Client: The target is a DRBM domain-containing protein from Trametes, possibly just one domain of it: MPRYLVELNNYLQKQGQSSALGWTESQTGAGNNILWTMTCKLNGEVMGSATAHQKGAAKEEAARQTLVTLGLLAEGGSAQ

The starting minibinder is: SPAELLAALKRYKAGIDELIREGVKEFKARGVKDPELEKKIIDKIAFIKNLADYLVDEGEGDEELIRAINKAVEEFIGLVKQ

A model of the two together, with the target as the first chain:
């Protein structure tokens, strides 16, 4: 369920800043133990980073952290 | 199957990419000189691509996400026809 990434993109669009969103990705491990680390950047500034077994899950958690960093979401994932 | 769903999501994203390319081509052919409109188009393209990339990365065909992308594509079409 892509809740946080959609919220982040909606926020950026309201600011005319959809192009500011950037990602770096890396993977570690081998075989069936591959992990994806996704780092969310706004205008090149690291805002959140997470690791998961799927890119989508890593992006979602990194987006959640980014919303917290921006002051748009309280710690613990509750919408304010 | 999961493989069939992923292939379908990739085809959907590819269709969106083509639609954006054709819309931009047609917009440029009209010779419109409106920097603020161009900025809105560029922002809408980035928004669509960000969500379409995530749709493929998520791989589950989330209907709410698809609806959001489709709405943004319709808005893009409206902007390039302006």
């Amino acid at each position: 369920m892509p809740r946080y990434l959609v919220e982040l993109n909606n926020y950026l669009q309201k600011q005319g800043q959809s192009s500011a969103l950037g990602w770096t990705e890396s993977q570690t491990g081998a075989g069936n133990n591959i992990l994806w680390t996704m780092t969310c950047k706004l205008n090149g500034e690291v805002m959140g980073s997470a690791t998961a077994h799927q890119k989508g899950a890593a992006k979602e958690e990194a987006a959640r952290q980014t919303l917290v960093t921006l002051g748009l979401l309280a710690e613990g994932g509750s919408a304010q | 199957s999961p493989a069939e769903l992923l292939a379908a999501l990739k085809r959907y994203k590819a269709g969106i990419d083509e639609l954006i390319r054709e819309g931009v081509k047609e917009f440029k052919a009209r010779g419109v000189k409106d920097p603020e409109l161009e900025k809105k188009i560029i922002d809408k393209i980035a928004f669509i691509k960000n969500l379409a990339d995530y749709l493929v990365d998520e791989g589950e065909g989330d209907e709410e996400l698809i609806r959001a992308i489709n709405k943004a594509v319709e808005e893009f079409i409206g902007l390039v026809k302006q």

Where do they meet?

Consultant: The binder's second helix lies along target residues Leu5, Val6, Asn9 and Gln13, between the stretch from Gly16 to Leu21 and a patch around Lys55, Gly56 and Lys59. All structures and outcomes here are computed predictions, not assay measurements. Each design is built on the running best and compared with it.

Client: Take phenylalanine 47 to asparagine with aspartate 57 to leucine. Phe47 rests on the target's Asn9 and Gln13, while Asp57 forms a salt bridge with its Lys59 and a backbone hydrogen bond with Gly56.

Consultant: This design is computed to be strongly unfavorable. Asn47 reaches only Gln13, and Leu57 keeps contact but loses both polar links. Less coverage and a missing charge may each contribute.

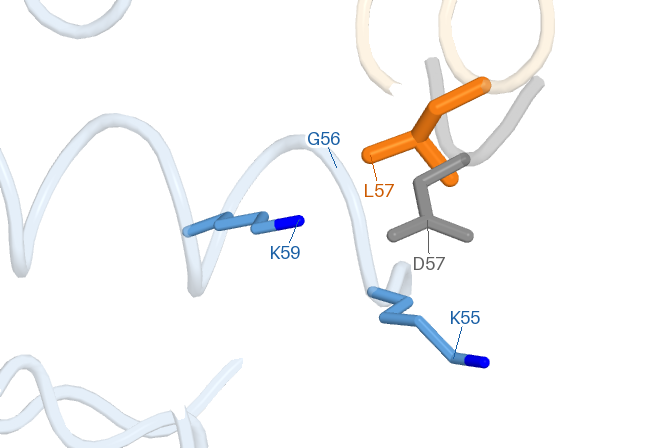
Aspartate 57 to leucine near Lys55, Gly56 and Lys59, with the old side chain gray, the new one orange and target residues blue. Throughout, dashed lines are the polar contacts of just the one model drawn; the description keeps to bonds found in a majority of the models.

Client: What about isoleucine 42 to valine and aspartate 43 to tyrosine? Ile42 grazes target Ser19, and Asp43 hydrogen-bonds to the target backbone at Gln17 and Ser18.

Consultant: The pair is computed to be very unfavorable, with no reliable binding arrangement. A bulky ring may not fit against that backbone, though the valine's role is unresolved.

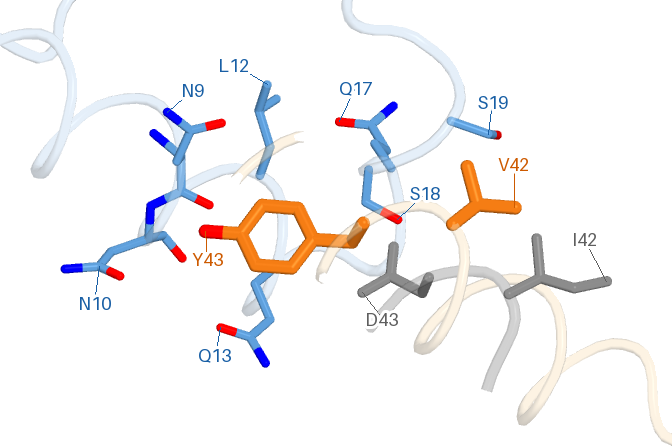
Aspartate 43 to tyrosine and isoleucine 42 to valine, near target Gln17, Ser18 and Ser19.

Client: And phenylalanine 47 to leucine with tyrosine 54 to valine? Besides Phe47's contacts, this involves Tyr54, which touches target Leu5 and Gly56 and hydrogen-bonds to target Glu60.

Consultant: They are computed to be about neutral, so the start remains the running best. Leu47 still covers the target's Asn9 and Gln13, and Val54 meets its Pro2 and Leu5. Neither ring appears essential.

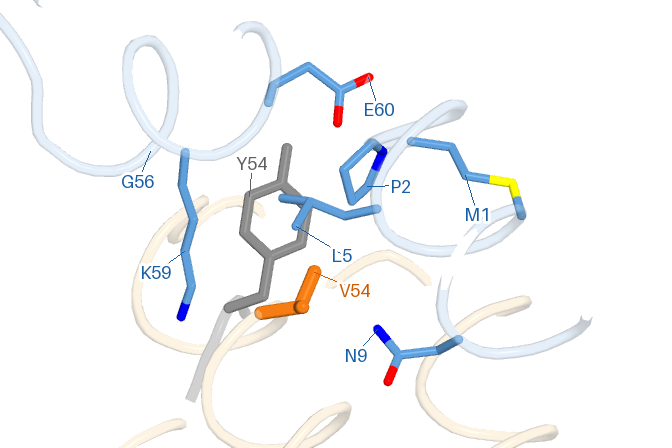
Tyrosine 54 to valine, near target Pro2 and Leu5.

Client: Suppose we change leucine 51 to lysine and aspartate 62 to glycine. Leu51 sits against target Val6 and Asn9; Asp62 just brushes target Met1.

Consultant: That is computed to be highly unfavorable, and no dependable complex emerges. Burying a charge beside Val6 is probably costly, and glycine could also loosen the binder's loop.

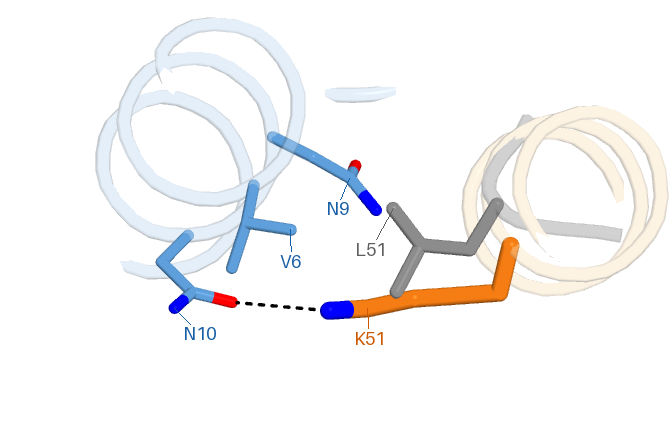
Leucine 51 to lysine, near target Val6, Asn9 and Asn10.

Client: How about leucine 51 to asparagine at that same spot, plus lysine 44 to histidine? Lys44 hydrogen-bonds to target Gln13.

Consultant: The combination is computed to be strongly unfavorable. His44 hardly reaches Gln13. Asn51 bonds to target Asn9 but leaves Val6, and binder Asn50 loses its own bond to Asn9. One new polar link seems poor compensation.

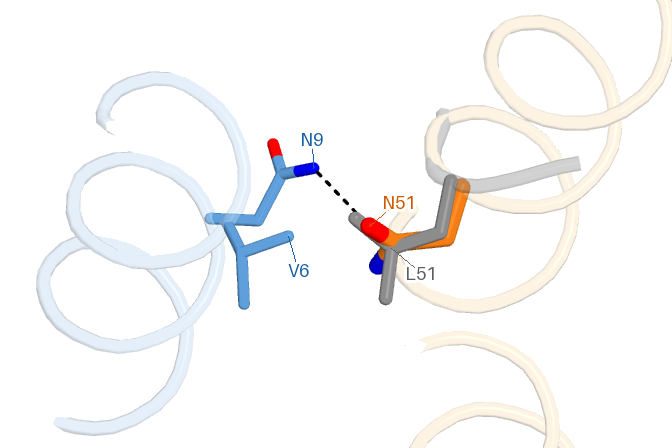
Leucine 51 to asparagine, near target Val6 and Asn9.

Client: Then leucine 51 to glutamine, with alanine 46 to isoleucine? Leu51 has those Val6 and Asn9 contacts, and Ala46 nestles against target Ser18 and Ser19.

Consultant: This is computed to be unfavorable by a wide margin. Gln51 hydrogen-bonds to the target's Val6 backbone, Asn9 and Asn10, and Ile46 retains both serines, but binder Asn50 loses its contacts. Extra bulk may displace it, and position 51 may prefer a nonpolar side chain.

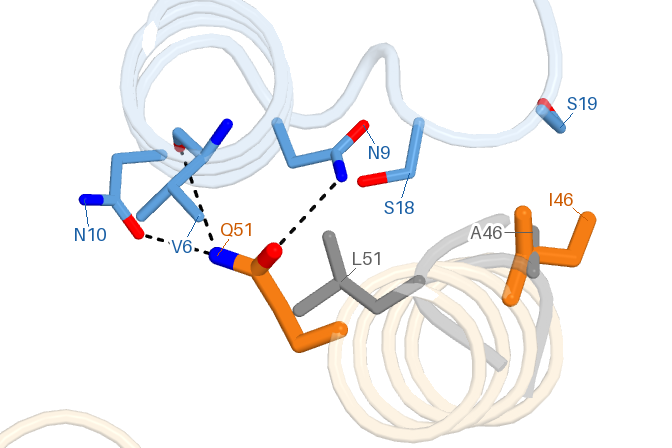
Leucine 51 to glutamine and alanine 46 to isoleucine, near target Val6, Asn9, Ser18 and Ser19.

Client: What of tyrosine 54 to arginine and glutamate 60 to glycine? Tyr54 lies on target Leu5 and Gly56, while the binder's Glu60 has no stable target contact.

Consultant: The result is computed to be very unfavorable, without a trustworthy pose. Arginine would put positive charge near target Lys59, though a more flexible binder loop could also matter.

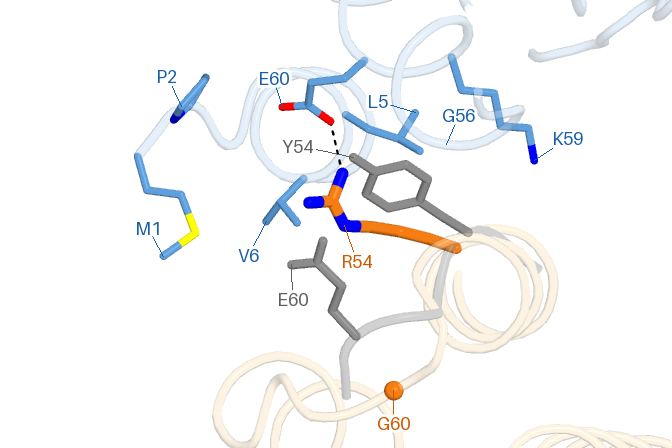
Tyrosine 54 to arginine and glutamate 60 to glycine, near target Leu5, Gly56 and Lys59.

Client: Consider lysine 44 to arginine and alanine 46 to methionine. The old residues bond to target Gln13 and touch target Ser18 and Ser19, respectively.

Consultant: Together they are computed to be unfavorable. Arg44 only skims Gln13, and Met46 finds no additional partners. Keeping the positive charge apparently does not preserve lysine's bond.

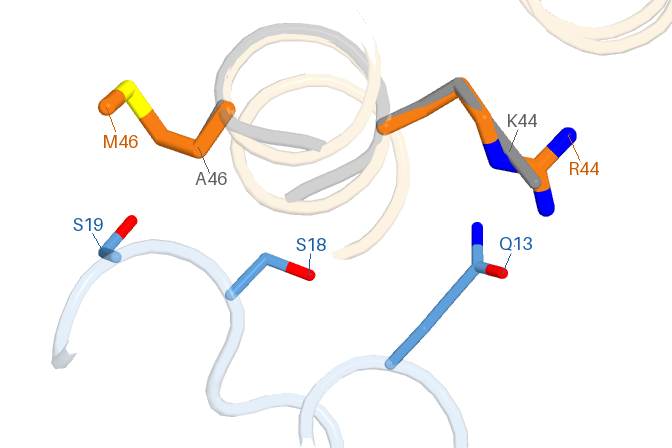
Alanine 46 to methionine and lysine 44 to arginine, near target Gln13, Ser18 and Ser19.

Client: And asparagine 50 to arginine with leucine 65 to tyrosine? Asn50 bonds to the target's Asn9 and Ser18 backbone and touches its Leu21. Leu65 grazes target Val6.

Consultant: These are computed to be highly unfavorable, leaving no credible docking arrangement. Both add bulk, and arginine may be too long for asparagine's niche.

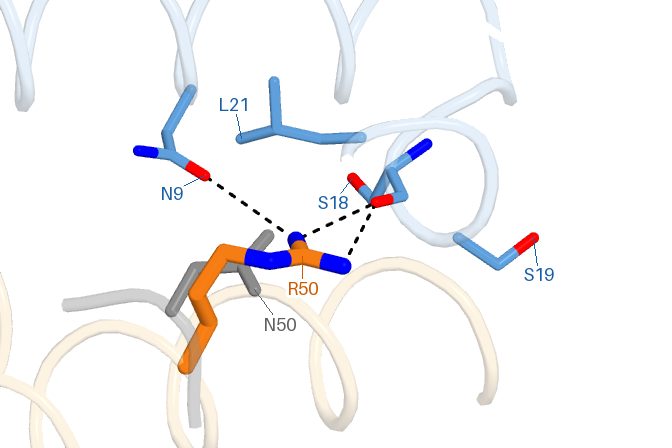
Asparagine 50 to arginine, near target Asn9, Ser18 and Leu21.

Client: How do phenylalanine 47 to tryptophan and aspartate 57 to proline fare? Phe47 covers target Asn9 and Gln13; Asp57 holds target Gly56 and Lys59.

Consultant: They are computed to be strongly unfavorable. Trp47 adds hydrogen bonds to target Asn10 and Gln13, but Pro57 makes no lasting contact. Proline lacks both the charge and a backbone NH and can distort a helix, making it the likelier cause.

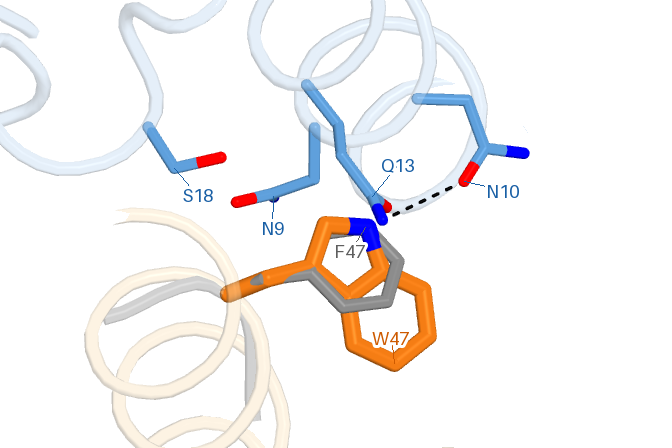
Phenylalanine 47 to tryptophan, near target Asn9, Asn10 and Gln13.

Client: What about aspartate 43 to serine and lysine 44 to threonine? Asp43 grips the target's Gln17 and Ser18 backbone, and Lys44 bonds to its Gln13.

Consultant: The design is computed to be very unfavorable. Ser43 bonds to Gln13 instead of that backbone, and Thr44 scarcely touches Gln13. Both are probably too short for the original links.

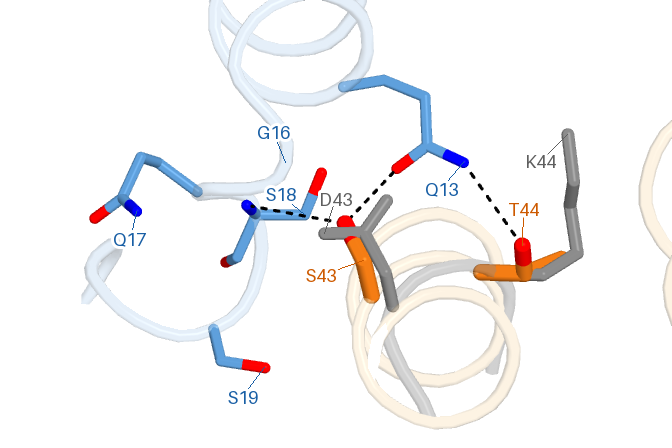
Aspartate 43 to serine and lysine 44 to threonine, near target Gln13, Gln17 and Ser18.

Client: Take phenylalanine 47 to tyrosine and tyrosine 54 to aspartate. Phe47 lies over target Asn9 and Gln13, and Tyr54 meets target Leu5, Gly56 and Glu60.

Consultant: This is computed to be favorable, and both mutations enter the running best. Tyr47 keeps the ring's contacts and adds a hydrogen bond to target Asn10. Asp54 touches target Leu5, bonds to Asn9 and pairs with Lys59, while binder Asp57 gains a salt bridge to Lys55. These gains seem to outweigh losses, including binder Asn50's bond to Asn9 and Leu51's contact with Val6.

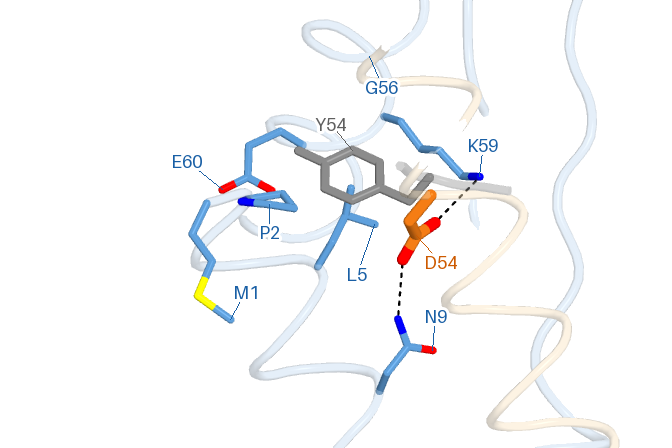
Tyrosine 54 to aspartate, near target Leu5, Asn9 and Lys59.

Client: From there, asparagine 50 to isoleucine and aspartate 62 to tyrosine? Asn50 bonds to the target's Ser18 backbone, and Asp62 now bonds to its Met1 backbone.

Consultant: That is computed to be unfavorable. Ile50 touches target Ser18 and Leu21 without hydrogen bonding, and Tyr62 makes no persistent contact. Losing both backbone links is a plausible explanation.

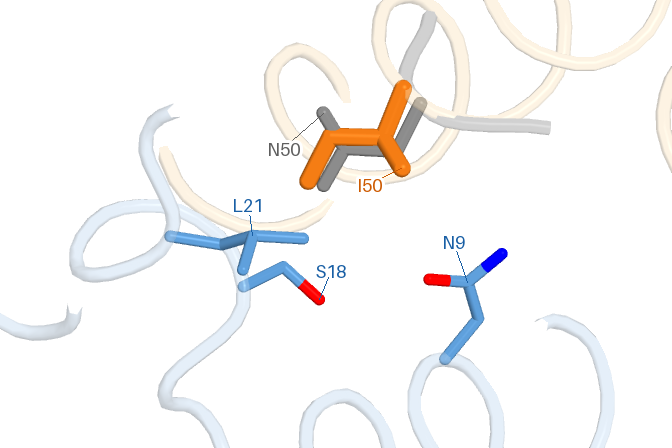
Asparagine 50 to isoleucine, near target Ser18 and Leu21.

Client: And tyrosine 47 to lysine with aspartate 54 to tyrosine? Tyr47 engages target Asn9, Asn10 and Gln13; Asp54 engages target Leu5, Asn9 and Lys59.

Consultant: The pair is computed to be strongly unfavorable. Lys47 bonds to Asn10 and Gln13 but no longer covers Asn9. Tyr54 bonds to target Arg3 and Glu60, giving up the salt bridge. Hydrogen bonds at 47 seemingly cannot replace packing, though either mutation could contribute.

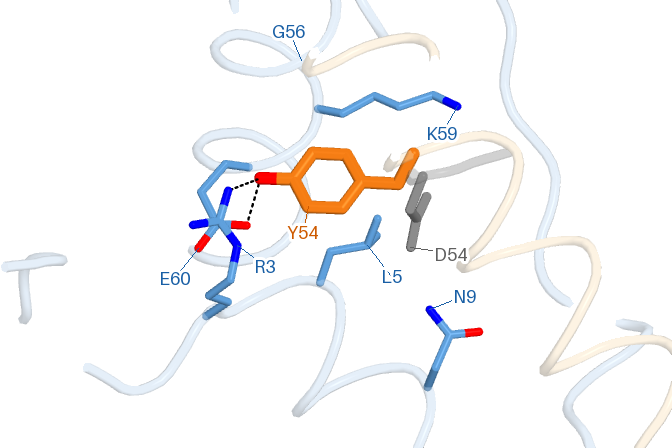
Aspartate 54 to tyrosine, near target Arg3, Leu5, Lys59 and Glu60.

Client: What about aspartate 54 to asparagine and glutamate 64 to leucine? Asp54 pairs with target Lys59, and Glu64 touches target Met1.

Consultant: These are computed to be essentially neutral and are not kept. Asn54 stays on target Leu5 and hydrogen-bonds to Lys59, while Leu64 meets target Arg3. A full charge at 54 may be dispensable.

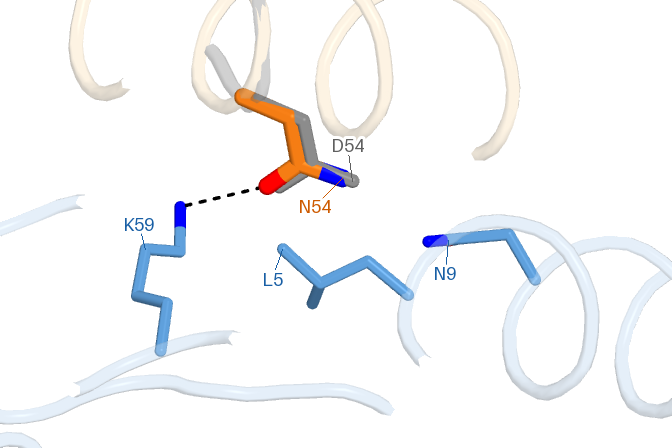
Aspartate 54 to asparagine, near target Leu5, Asn9 and Lys59.

Client: Suppose glutamate 58 to arginine accompanies glutamate 64 to threonine. Glu58 sits near the like-charged target Glu60, and Glu64 rests on target Met1.

Consultant: The change is computed to be roughly neutral, so the running best stands. Arg58 forms a salt bridge with Glu60 but approaches target Arg3, which Thr64 also touches. One repulsion probably replaces another.

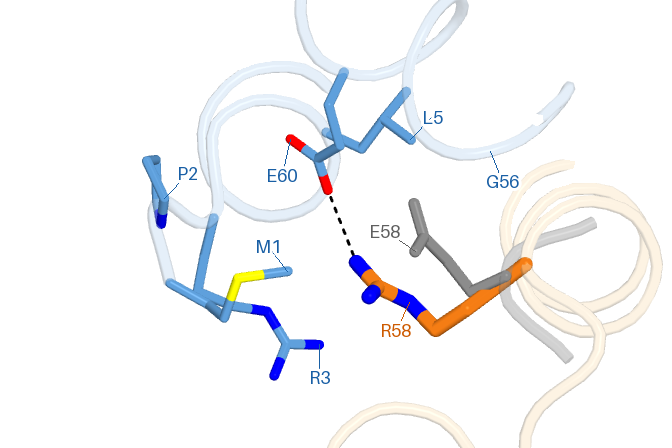
Glutamate 58 to arginine, near target Arg3 and Glu60.

Client: How about aspartate 43 to asparagine and alanine 68 to methionine? Asp43 bonds to the target's Gln17 and Ser18 backbone; Ala68 has no consistent contact.

Consultant: The design is computed to be favorable and becomes the running best. Asn43 keeps those bonds and adds others to the target's Gln13 backbone and Ser18 side chain. Unlike aspartate, its amide can donate to backbone carbonyls. Met68 reaches target Val6, adding nonpolar packing. Either or both could explain the gain.

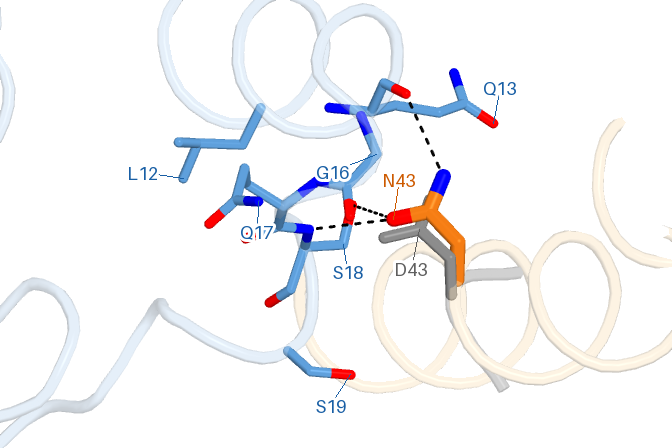
Aspartate 43 to asparagine, near target Gln13, Gly16, Gln17 and Ser18.

Client: Then aspartate 62 to asparagine and methionine 68 to leucine? Asp62 bonds to the target's Met1 backbone, and Met68 lies against its Val6.

Consultant: This is computed to be about neutral and is not carried forward. Asn62 only brushes target Met1 and Pro2, while Leu68 still covers Val6. The Met1 bond looks minor, and either nonpolar residue seems adequate at 68.

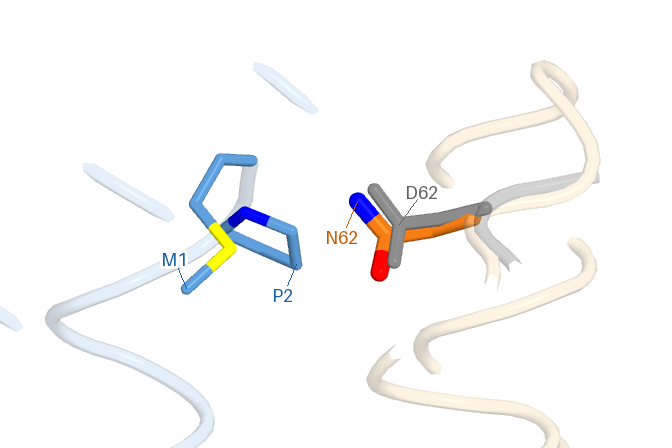
Aspartate 62 to asparagine, near target Met1 and Pro2.

Client: And aspartate 54 to serine with leucine 65 to arginine? Asp54 links target Asn9 and Lys59, and Leu65 now touches target Pro2.

Consultant: They are computed to be unfavorable. Ser54 keeps only target Leu5, Arg65 comes near the positive target Arg3, and binder Asn50 leaves target Ser18 and Leu21. Lost polar links and charge repulsion may share responsibility.

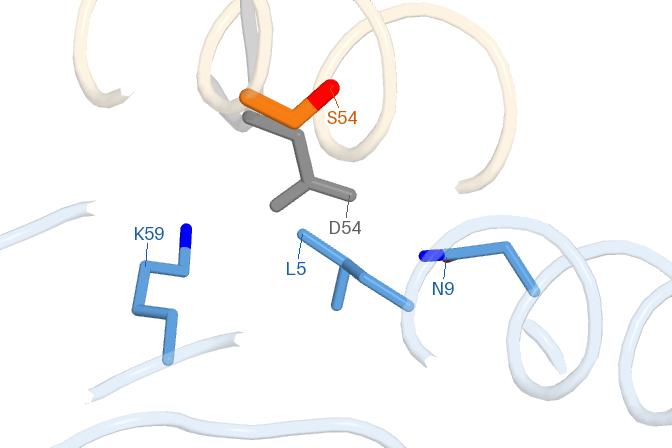
Aspartate 54 to serine, near target Leu5, Asn9 and Lys59.

Client: Which design comes out best overall?

Consultant: The one combining aspartate 43 to asparagine, phenylalanine 47 to tyrosine, tyrosine 54 to aspartate and alanine 68 to methionine. It is computed to be far more favorable than the start, with a confidently predicted interface: SPAELLAALKRYKAGIDELIREGVKEFKARGVKDPELEKKIINKIAYIKNLADDLVDEGEGDEELIRMINKAVEEFIGLVKQ

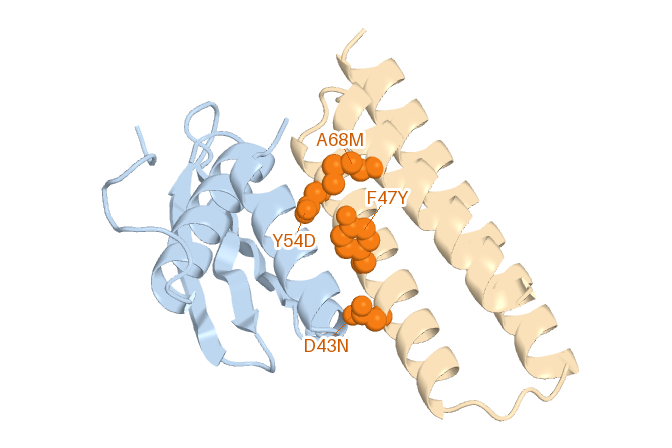
The final complex, with the target pale blue, the binder pale orange and side chains that differ from the start as orange spheres.

Client: So what does this target want from a binder?

Consultant: The predictions favor a helix with compact polar residues at each end of the site and packing in between. Binder Asn43 and Asn50 hydrogen-bond to the target backbone around Ser18, with a small Ala46 between them and Lys44 reaching target Gln13. Position 47 suits a side chain covering target Asn9 and Gln13, with tyrosine also bonding to Asn10. Leu51 stays nonpolar, and methionine or leucine at 68 covers target Val6. Aspartate or asparagine at 54 and aspartate at 57 complement the target's Lys55 and Lys59 patch.

Since the mutations come in pairs, individual preferences remain inferences. Still, the predictions argue against polar residues at 51, added bulk at 43, 46 or 50, replacing Lys44 or Asp57, and arginine at 54 or 65 near the target's positive charges.